# A nanobody against the ribosomal silencing factor RsfS

The surface covered by this nanobody lies along the edge of a β-sheet in RsfS, the ribosomal silencing factor of Bacillota. It combines exposed backbone with charged and aromatic side chains, next to a helical region. All structures here are predictions, and each change is judged by scoring the modelled interface, with nothing measured experimentally.

Target sequence: MLTPREIADTAVKTLDAKQAKDIKLLHTTDLTVLADYFIICTATSSTHVKTLTDEVDKALSELGEPPLRREGYRGGGWILLDFGCVIVHIFQQDMREFYNLEHLWSDAEEISLSALPGPTA

Starting nanobody: DVQLVESGGGLVQPGGSLRLSCAASGRTFSNNGYGWFRQAPGKAREFVVAIGNDGHTADAVSLEGRFTISRDNAKNTVYLQINSLRPEDTAVYYCASGRKLAPGLIYDEGSYDYWGQGTLVTVSS

This is the structural model for those sequences.
Amino acid sequence: MLTPREIADTAVKTLDAKQAKDIKLLHTTDLTVLADYFIICTATSSTHVKTLTDEVDKALSELGEPPLRREGYRGGGWILLDFGCVIVHIFQQDMREFYNLEHLWSDAEEISLSALPGPTA
Amino acid sequence: DVQLVESGGGLVQPGGSLRLSCAASGRTFSNNGYGWFRQAPGKAREFVVAIGNDGHTADAVSLEGRFTISRDNAKNTVYLQINSLRPEDTAVYYCASGRKLAPGLIYDEGSYDYWGQGTLVTVSS
Repeated sequence: MLTPREIADTAVKTLDAKQAKDIKLLHTTDLTVLADYFIICTATSSTHVKTLTDEVDKALSELGEPPLRREGYRGGGWILLDFGCVIVHIFQQDMREFYNLEHLWSDAEEISLSALPGPTA
Repeated sequence: DVQLVESGGGLVQPGGSLRLSCAASGRTFSNNGYGWFRQAPGKAREFVVAIGNDGHTADAVSLEGRFTISRDNAKNTVYLQINSLRPEDTAVYYCASGRKLAPGLIYDEGSYDYWGQGTLVTVSS
């Protein structure tokens, strides 16, 4: 069983390896009961949204941490994967700007991705 | 106020299908999001599926896509389609509505202000 941070780190590494753009990792433990970490990233197309979603799901499922809930649109402009303690948002740019979740969580600590272990933090 | 009345529950065979209806009345149906929750005997109430006022949906992954929500704004009605029924699906199913169903909140019970009385689904062994 992975810790919340290990789940978040795995998700970020997977997104980065599959060329997600503008990945943010937010530490939210003290701000909401919904999760310990939020991850927000940008995909370049609806196909890329699906690829990122599938790869994060696969990576964490193989480690015994499958998602609990999924939310989004069938058209693929946005998908949310909820791992309980970690929530991953995968947006096309227009949808990311529309929801503007980083302003909602503006008080959250943003974790520097350069500090993550591995070749593509 | 919003009033919600579920219907369509009953006894079904394993592997069968069932469609539940939730008739909504009150101020504005189209501005609300809706969710289905269920509570088996002796268990905590759990999230099943939900749909936002903008049409996005959420589902519990453990239910393997067997539960589908839809809404008909012209009839002020929300539906839950249940396929491939299993004995563990036996529960009271509740319809709920809320106005503040942002991404990541739509599956949280606390986001829902109004709840129906529930309808019982029994899957025989």

Residues are numbered sequentially along each chain, not by an antibody scheme. At the start, the binder's CDR2 residues T57 and D59 and framework residue V61 form backbone hydrogen bonds with target G72, R70 and L68, pairing like a β-strand. CDR3 reaches target E71, W78, D82 and Y99. Every change is made in the binder, and each variant is built from and compared with the best design so far.

## H56L, D59E and A102K

The calculation strongly disfavors H56L, D59E and A102K together. Originally, H56 hydrogen-bonds to target E71 and lies against Y73 and W78, D59 forms a salt bridge with target R70, and CDR3 residue A102 only grazes E71. Leucine cannot make the side-chain hydrogen bond, and glutamate holds its charge farther out. The variant has no reliable binding geometry, so these are only possible causes. The starting design stays.

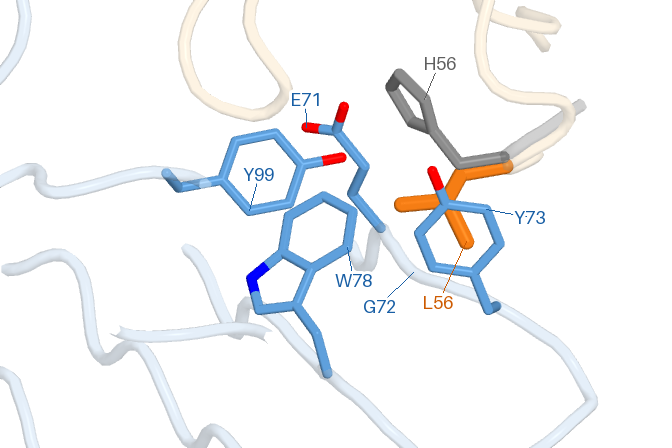
H56L laid onto the earlier pose near target E71, Y73 and W78, with the old side chain gray, the new one orange and target residues blue. Here and below, any dashes link polar atoms that lie close in one sampled model; the text counts only contacts that most of the models share.

## G55A and D59F

With G55A and D59F, the modelled interface deteriorates, and the model cannot place the binder with confidence. G55 in CDR2 had only brushed target Y73, but alanine restricts the backbone shapes available to a loop. Phenylalanine at 59 removes the charge that complemented target R70. Either could contribute, and neither is kept.

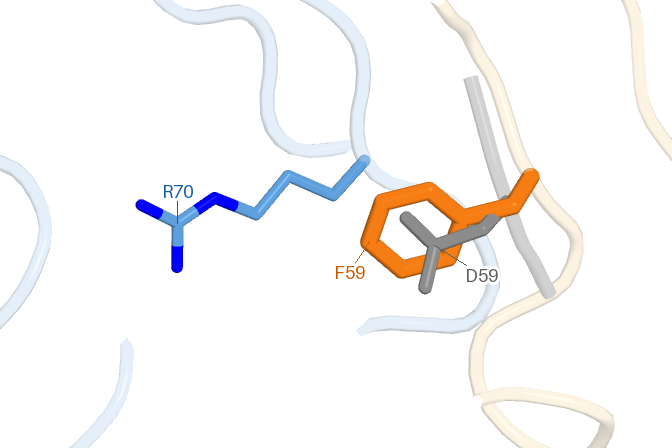
D59F beside target R70.

## P103S, L105I and Y107N

The CDR3 variant P103S, L105I and Y107N is far inferior by the score. P103 had rested on target W78 and Y99, and L105 on target L34. Y107 had packed against target R69 and D82 while hydrogen-bonding to D82. Serine and asparagine offer less nonpolar surface, which may explain why no dependable pose emerges. The changes are dropped.

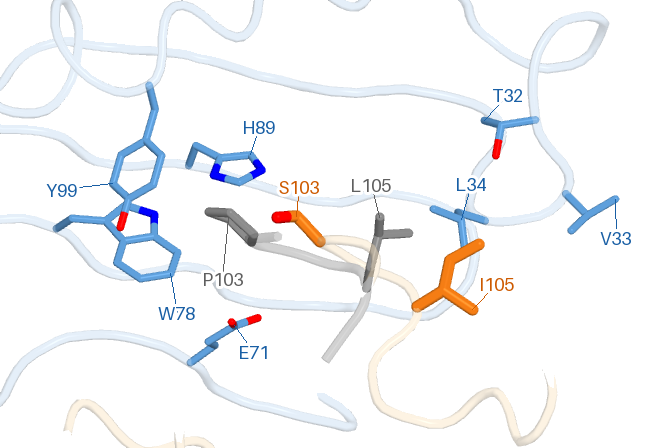
P103S and L105I laid onto the earlier pose near target L34, W78 and Y99.

## T57H, A58Q and P103H

Combining T57H, A58Q and P103H makes the modelled interface much worse, leaving the binder's position uncertain. T57 had paired with the backbone of target G72, and A58 had sat against target E71. Larger side chains might disturb this close approach, while histidine at 103 alters the contact with target W78 and Y99. Their effects cannot be separated, and the starting design remains.

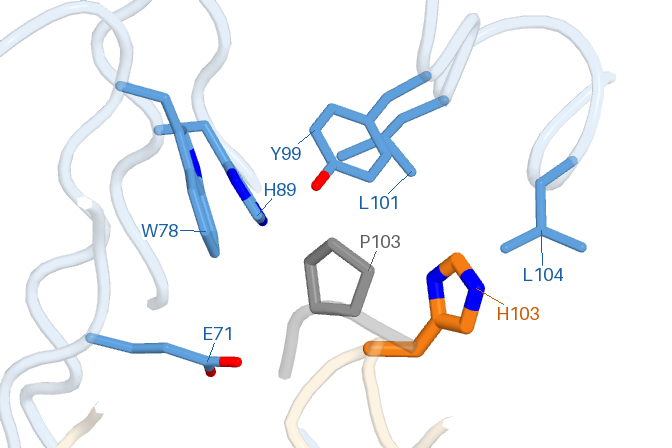
P103H laid onto the earlier pose near target W78, Y99 and L104.

## Y34H, D54E and K100Y

Y34H, D54E and K100Y are heavily disfavored as a set and are discarded. Neither Y34 in CDR1 nor K100 in CDR3 had a consistent target contact, whereas D54 in CDR2 hydrogen-bonded to target Y73 and Y99. Glutamate's extra length could misalign those bonds, or the other changes could reshape the loops. No trustworthy pose is available to decide.

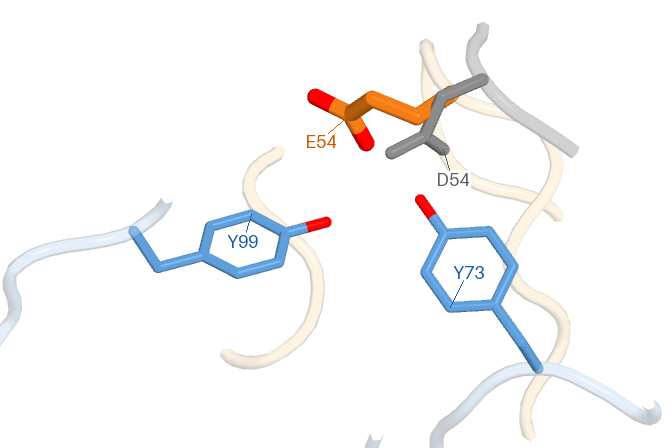
D54E laid onto the earlier pose beside target Y73 and Y99.

## T57Y, I106M and Y107R

The variant carrying T57Y, I106M and Y107R is inferior by the score and is set aside. T57 belonged to the strand pairing, and I106 packed against target E71. Arginine at 107 could in principle pair with target D82, but it also brings positive charge near target R69 and removes an aromatic ring. These remain inferences, since the complex is not confidently predicted.

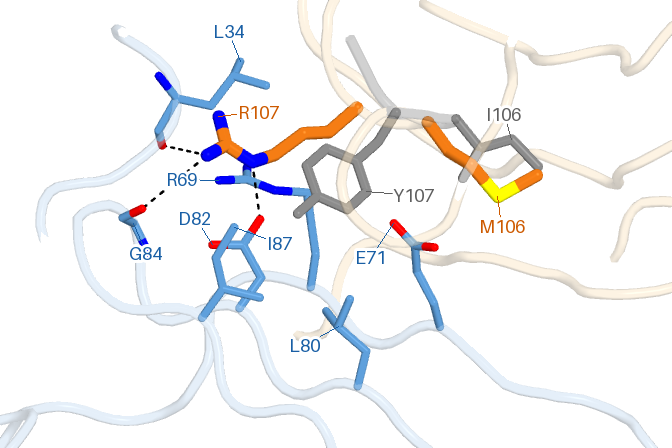
Y107R and I106M near target R69, E71 and D82.

## A102K, P103H and I106L

With A102K, P103H and I106L in CDR3, the modelled interface improves. Where alanine hardly reached the target, the long side chain of K102 packs against target Y99. H103 trades proline's contacts with target W78 and Y99 for one with target L104. L106 keeps the packing against target E71 and adds a backbone hydrogen bond to it, while binder G104 loses one. Binder Y107 also gains contact with target L80.

The loop appears to settle differently against the sheet and helical region. A102K and P103H each appeared in a disfavored combination earlier, so their value may depend on accompanying changes. No single change can take the credit, and all three are carried forward.

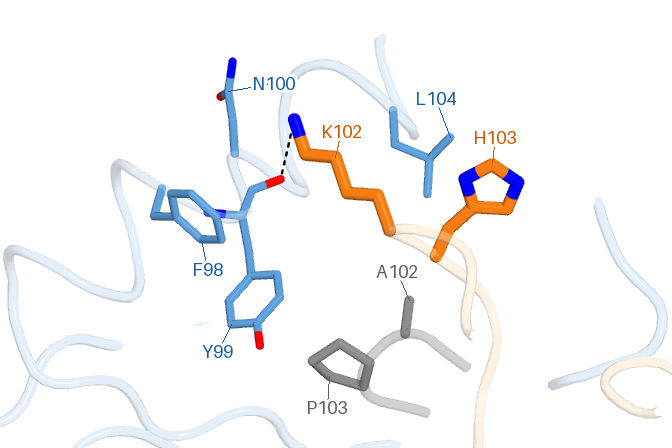
P103H and A102K near target F98, Y99 and L104, with the old binder laid onto the new pose.

## Y34M and H56L

Adding Y34M and H56L to this design is strongly disfavored by the calculation. Binder Y34 had no regular contact with the target, but H56 hydrogen-bonded to target E71 and packed against E71, G72, Y73 and W78. Losing that polar anchor may be why the placement becomes uncertain. The best design so far is unchanged.

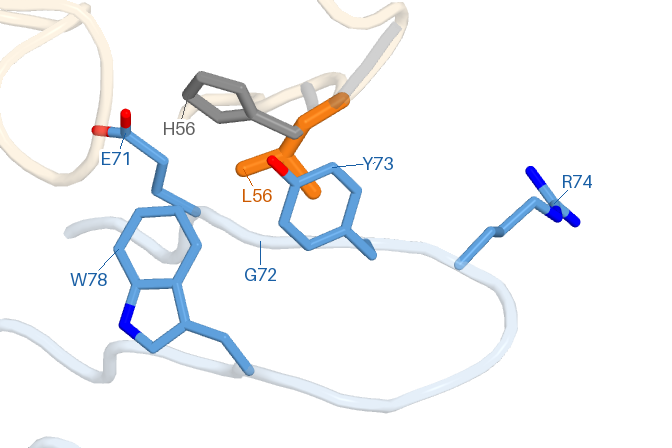
H56L laid onto the earlier pose near target E71, G72, Y73 and W78.

## H56L

H56L alone is also far inferior by the score, with no reliable pose. This isolates the change: in this background, leucine does not replace histidine, plausibly because its nonpolar surface cannot make up for the hydrogen bond to target E71. H56 is retained.

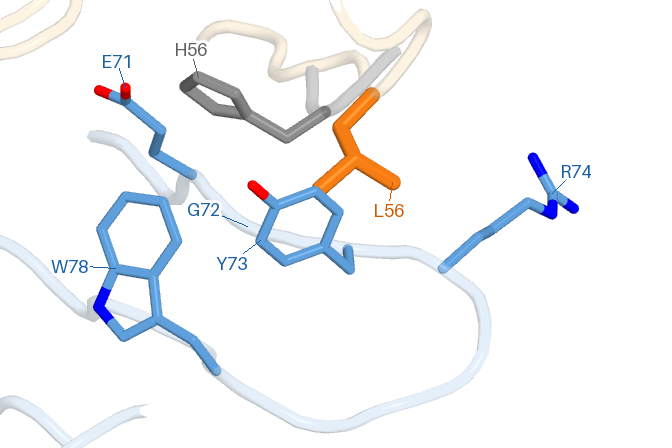
H56L laid onto the earlier pose beside target E71, Y73 and W78.

## A58G and L106F

The modelled interface deteriorates sharply with A58G and L106F. Both original residues packed against target E71, and L106 also bonded to it through the backbone. Glycine removes a methyl group and loosens the chain, while phenylalanine may be too bulky. Without a credible pose neither explanation can be confirmed, and the pair is dropped.

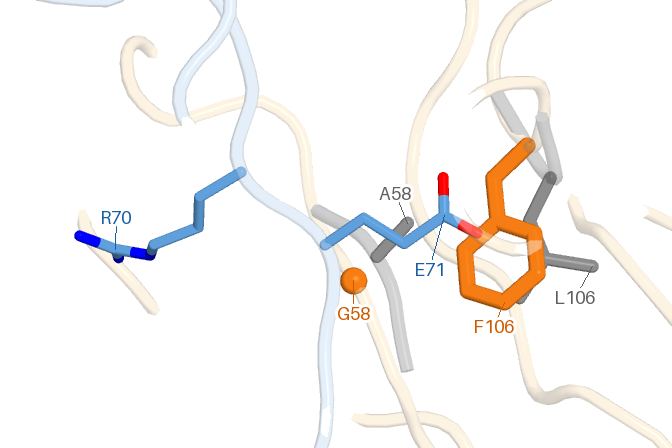
A58G and L106F laid onto the earlier pose near target R70 and E71.

## G104Q

The single change G104Q is favored by the calculation. Neither glycine nor glutamine at this CDR3 position keeps a consistent contact with the target, so contacts do not explain the gain. Replacing glycine may limit the loop's flexibility and help position its neighbors. Q104 joins the best design so far.

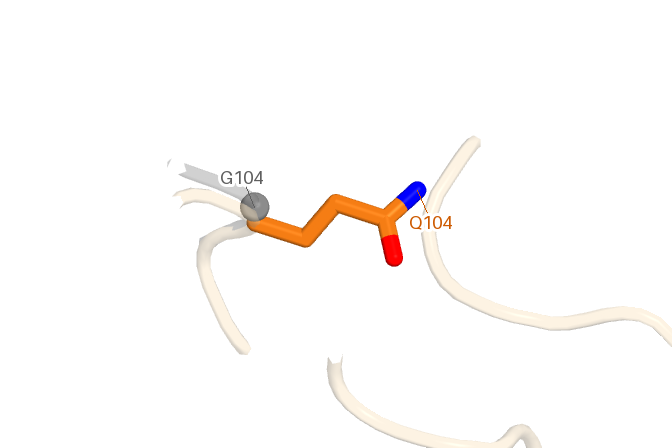
G104Q, with no target residue close enough to be drawn.

## H56L with Q104 present

Made in the Q104 design, H56L causes a large deterioration of the modelled interface. H56 still supplied the hydrogen bond to target E71 and the packing against Y73 and W78, and its replacement again leaves the pose unresolved. Q104 alone does not make leucine acceptable, so histidine stays.

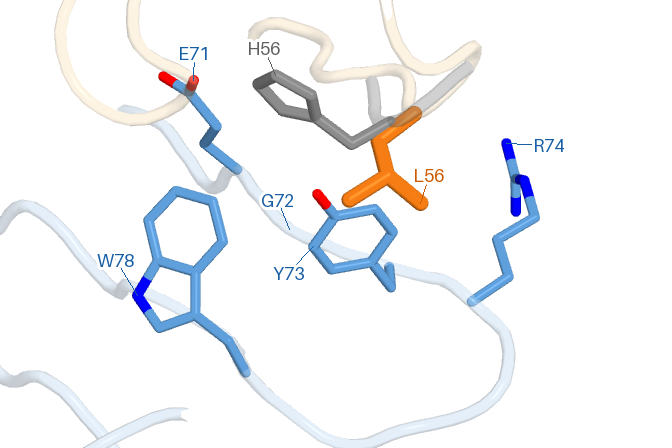
H56L laid onto the earlier pose near target E71, Y73, R74 and W78.

## D54N and Y107N

Together, D54N and Y107N are markedly disfavored and are not kept. D54 had hydrogen-bonded to target Y73, while Y107 spanned target R69, L80 and D82. Asparagine can form hydrogen bonds, but it lacks both aspartate's charge and tyrosine's reach. Either loss might account for the uncertain placement.

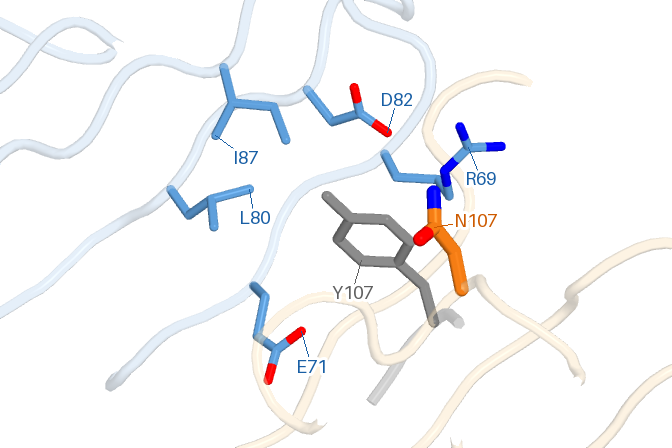
Y107N laid onto the earlier pose near target R69, L80 and D82.

## Y34M and H56L with Q104 present

In the Q104 design, the pair Y34M and H56L is superior by the score. L56 gives up histidine's contacts with target E71 but still packs against G72, Y73 and W78. Binder G55 gains a backbone hydrogen bond with target R74, apparently extending the strand pairing, while D54 loses its bond and packing with target Y73. Binder L105 gains contact with target W78, and Y107 with E71.

This pair was strongly disfavored without Q104, as was H56L without M34. Leucine at 56 is therefore favored only when both are present, although neither steadily touches the target. They may shape the loops so that new contacts offset the lost hydrogen bonds. Both changes are carried forward.

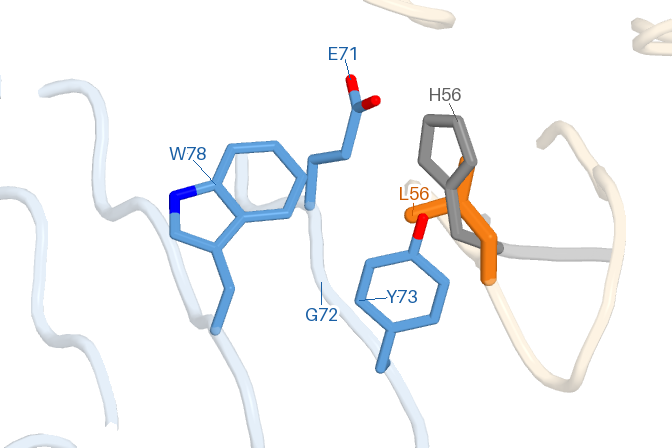
H56L beside target E71, G72, Y73 and W78.

## D54Y, A58Y and Y107R

D54Y, A58Y and Y107R give a far inferior variant by the score, with no dependable pose. D54 now made only a glancing contact with target Y73, but A58 sat against target E71, where tyrosine may not fit. Arginine removes the ring that covered target R69, E71, L80 and D82. The causes cannot be separated, and all three changes are discarded.

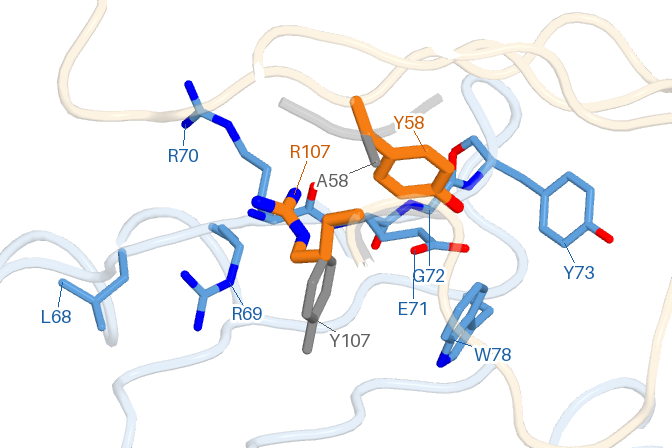
Y107R and A58Y laid onto the earlier pose near target R69, R70 and E71.

## The resulting design

The best design overall carries Y34M, H56L, A102K, P103H, G104Q and I106L. The calculation favors it by a large margin over the start and predicts its interface confidently.

Final nanobody: DVQLVESGGGLVQPGGSLRLSCAASGRTFSNNGMGWFRQAPGKAREFVVAIGNDGLTADAVSLEGRFTISRDNAKNTVYLQINSLRPEDTAVYYCASGRKLKHQLLYDEGSYDYWGQGTLVTVSS

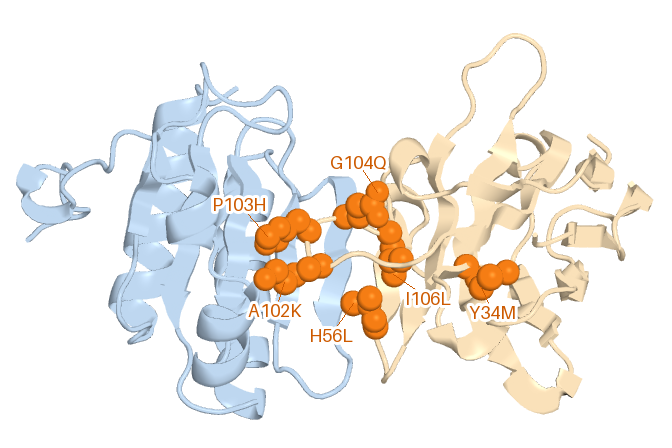
The whole final complex, with the target pale blue, the binder pale orange and side chains that differ from the start as orange spheres.

## What the target wants from a binder

The predictions favor backbone pairing along the target's exposed edge, with binder G55, T57, D59 and V61 meeting target R74, G72, R70 and L68. Aspartate at 59 complements R70, a small alanine at 58 fits against E71, and binder F47 packs against R69. Leucine at 56 suits target Y73 and W78, but only alongside M34 and Q104. In the other backgrounds tested, histidine is preferred.

In CDR3, the favored arrangement places K102 against target F98 and Y99 and H103 against target L104, with hydrogen bonds to the backbone of F98 and Y99. Leucines at 105 and 106 cover target E71, with L105 also reaching W78 and L80. Tyrosine at 107 combines broad packing with a hydrogen bond to target D82.

The predictions argue against bulky residues at 57 or 58, glycine at 58 paired with phenylalanine at 106, and replacing D54, D59 or Y107. These changes were tested only in combinations, so each is a caution rather than a demonstrated individual requirement.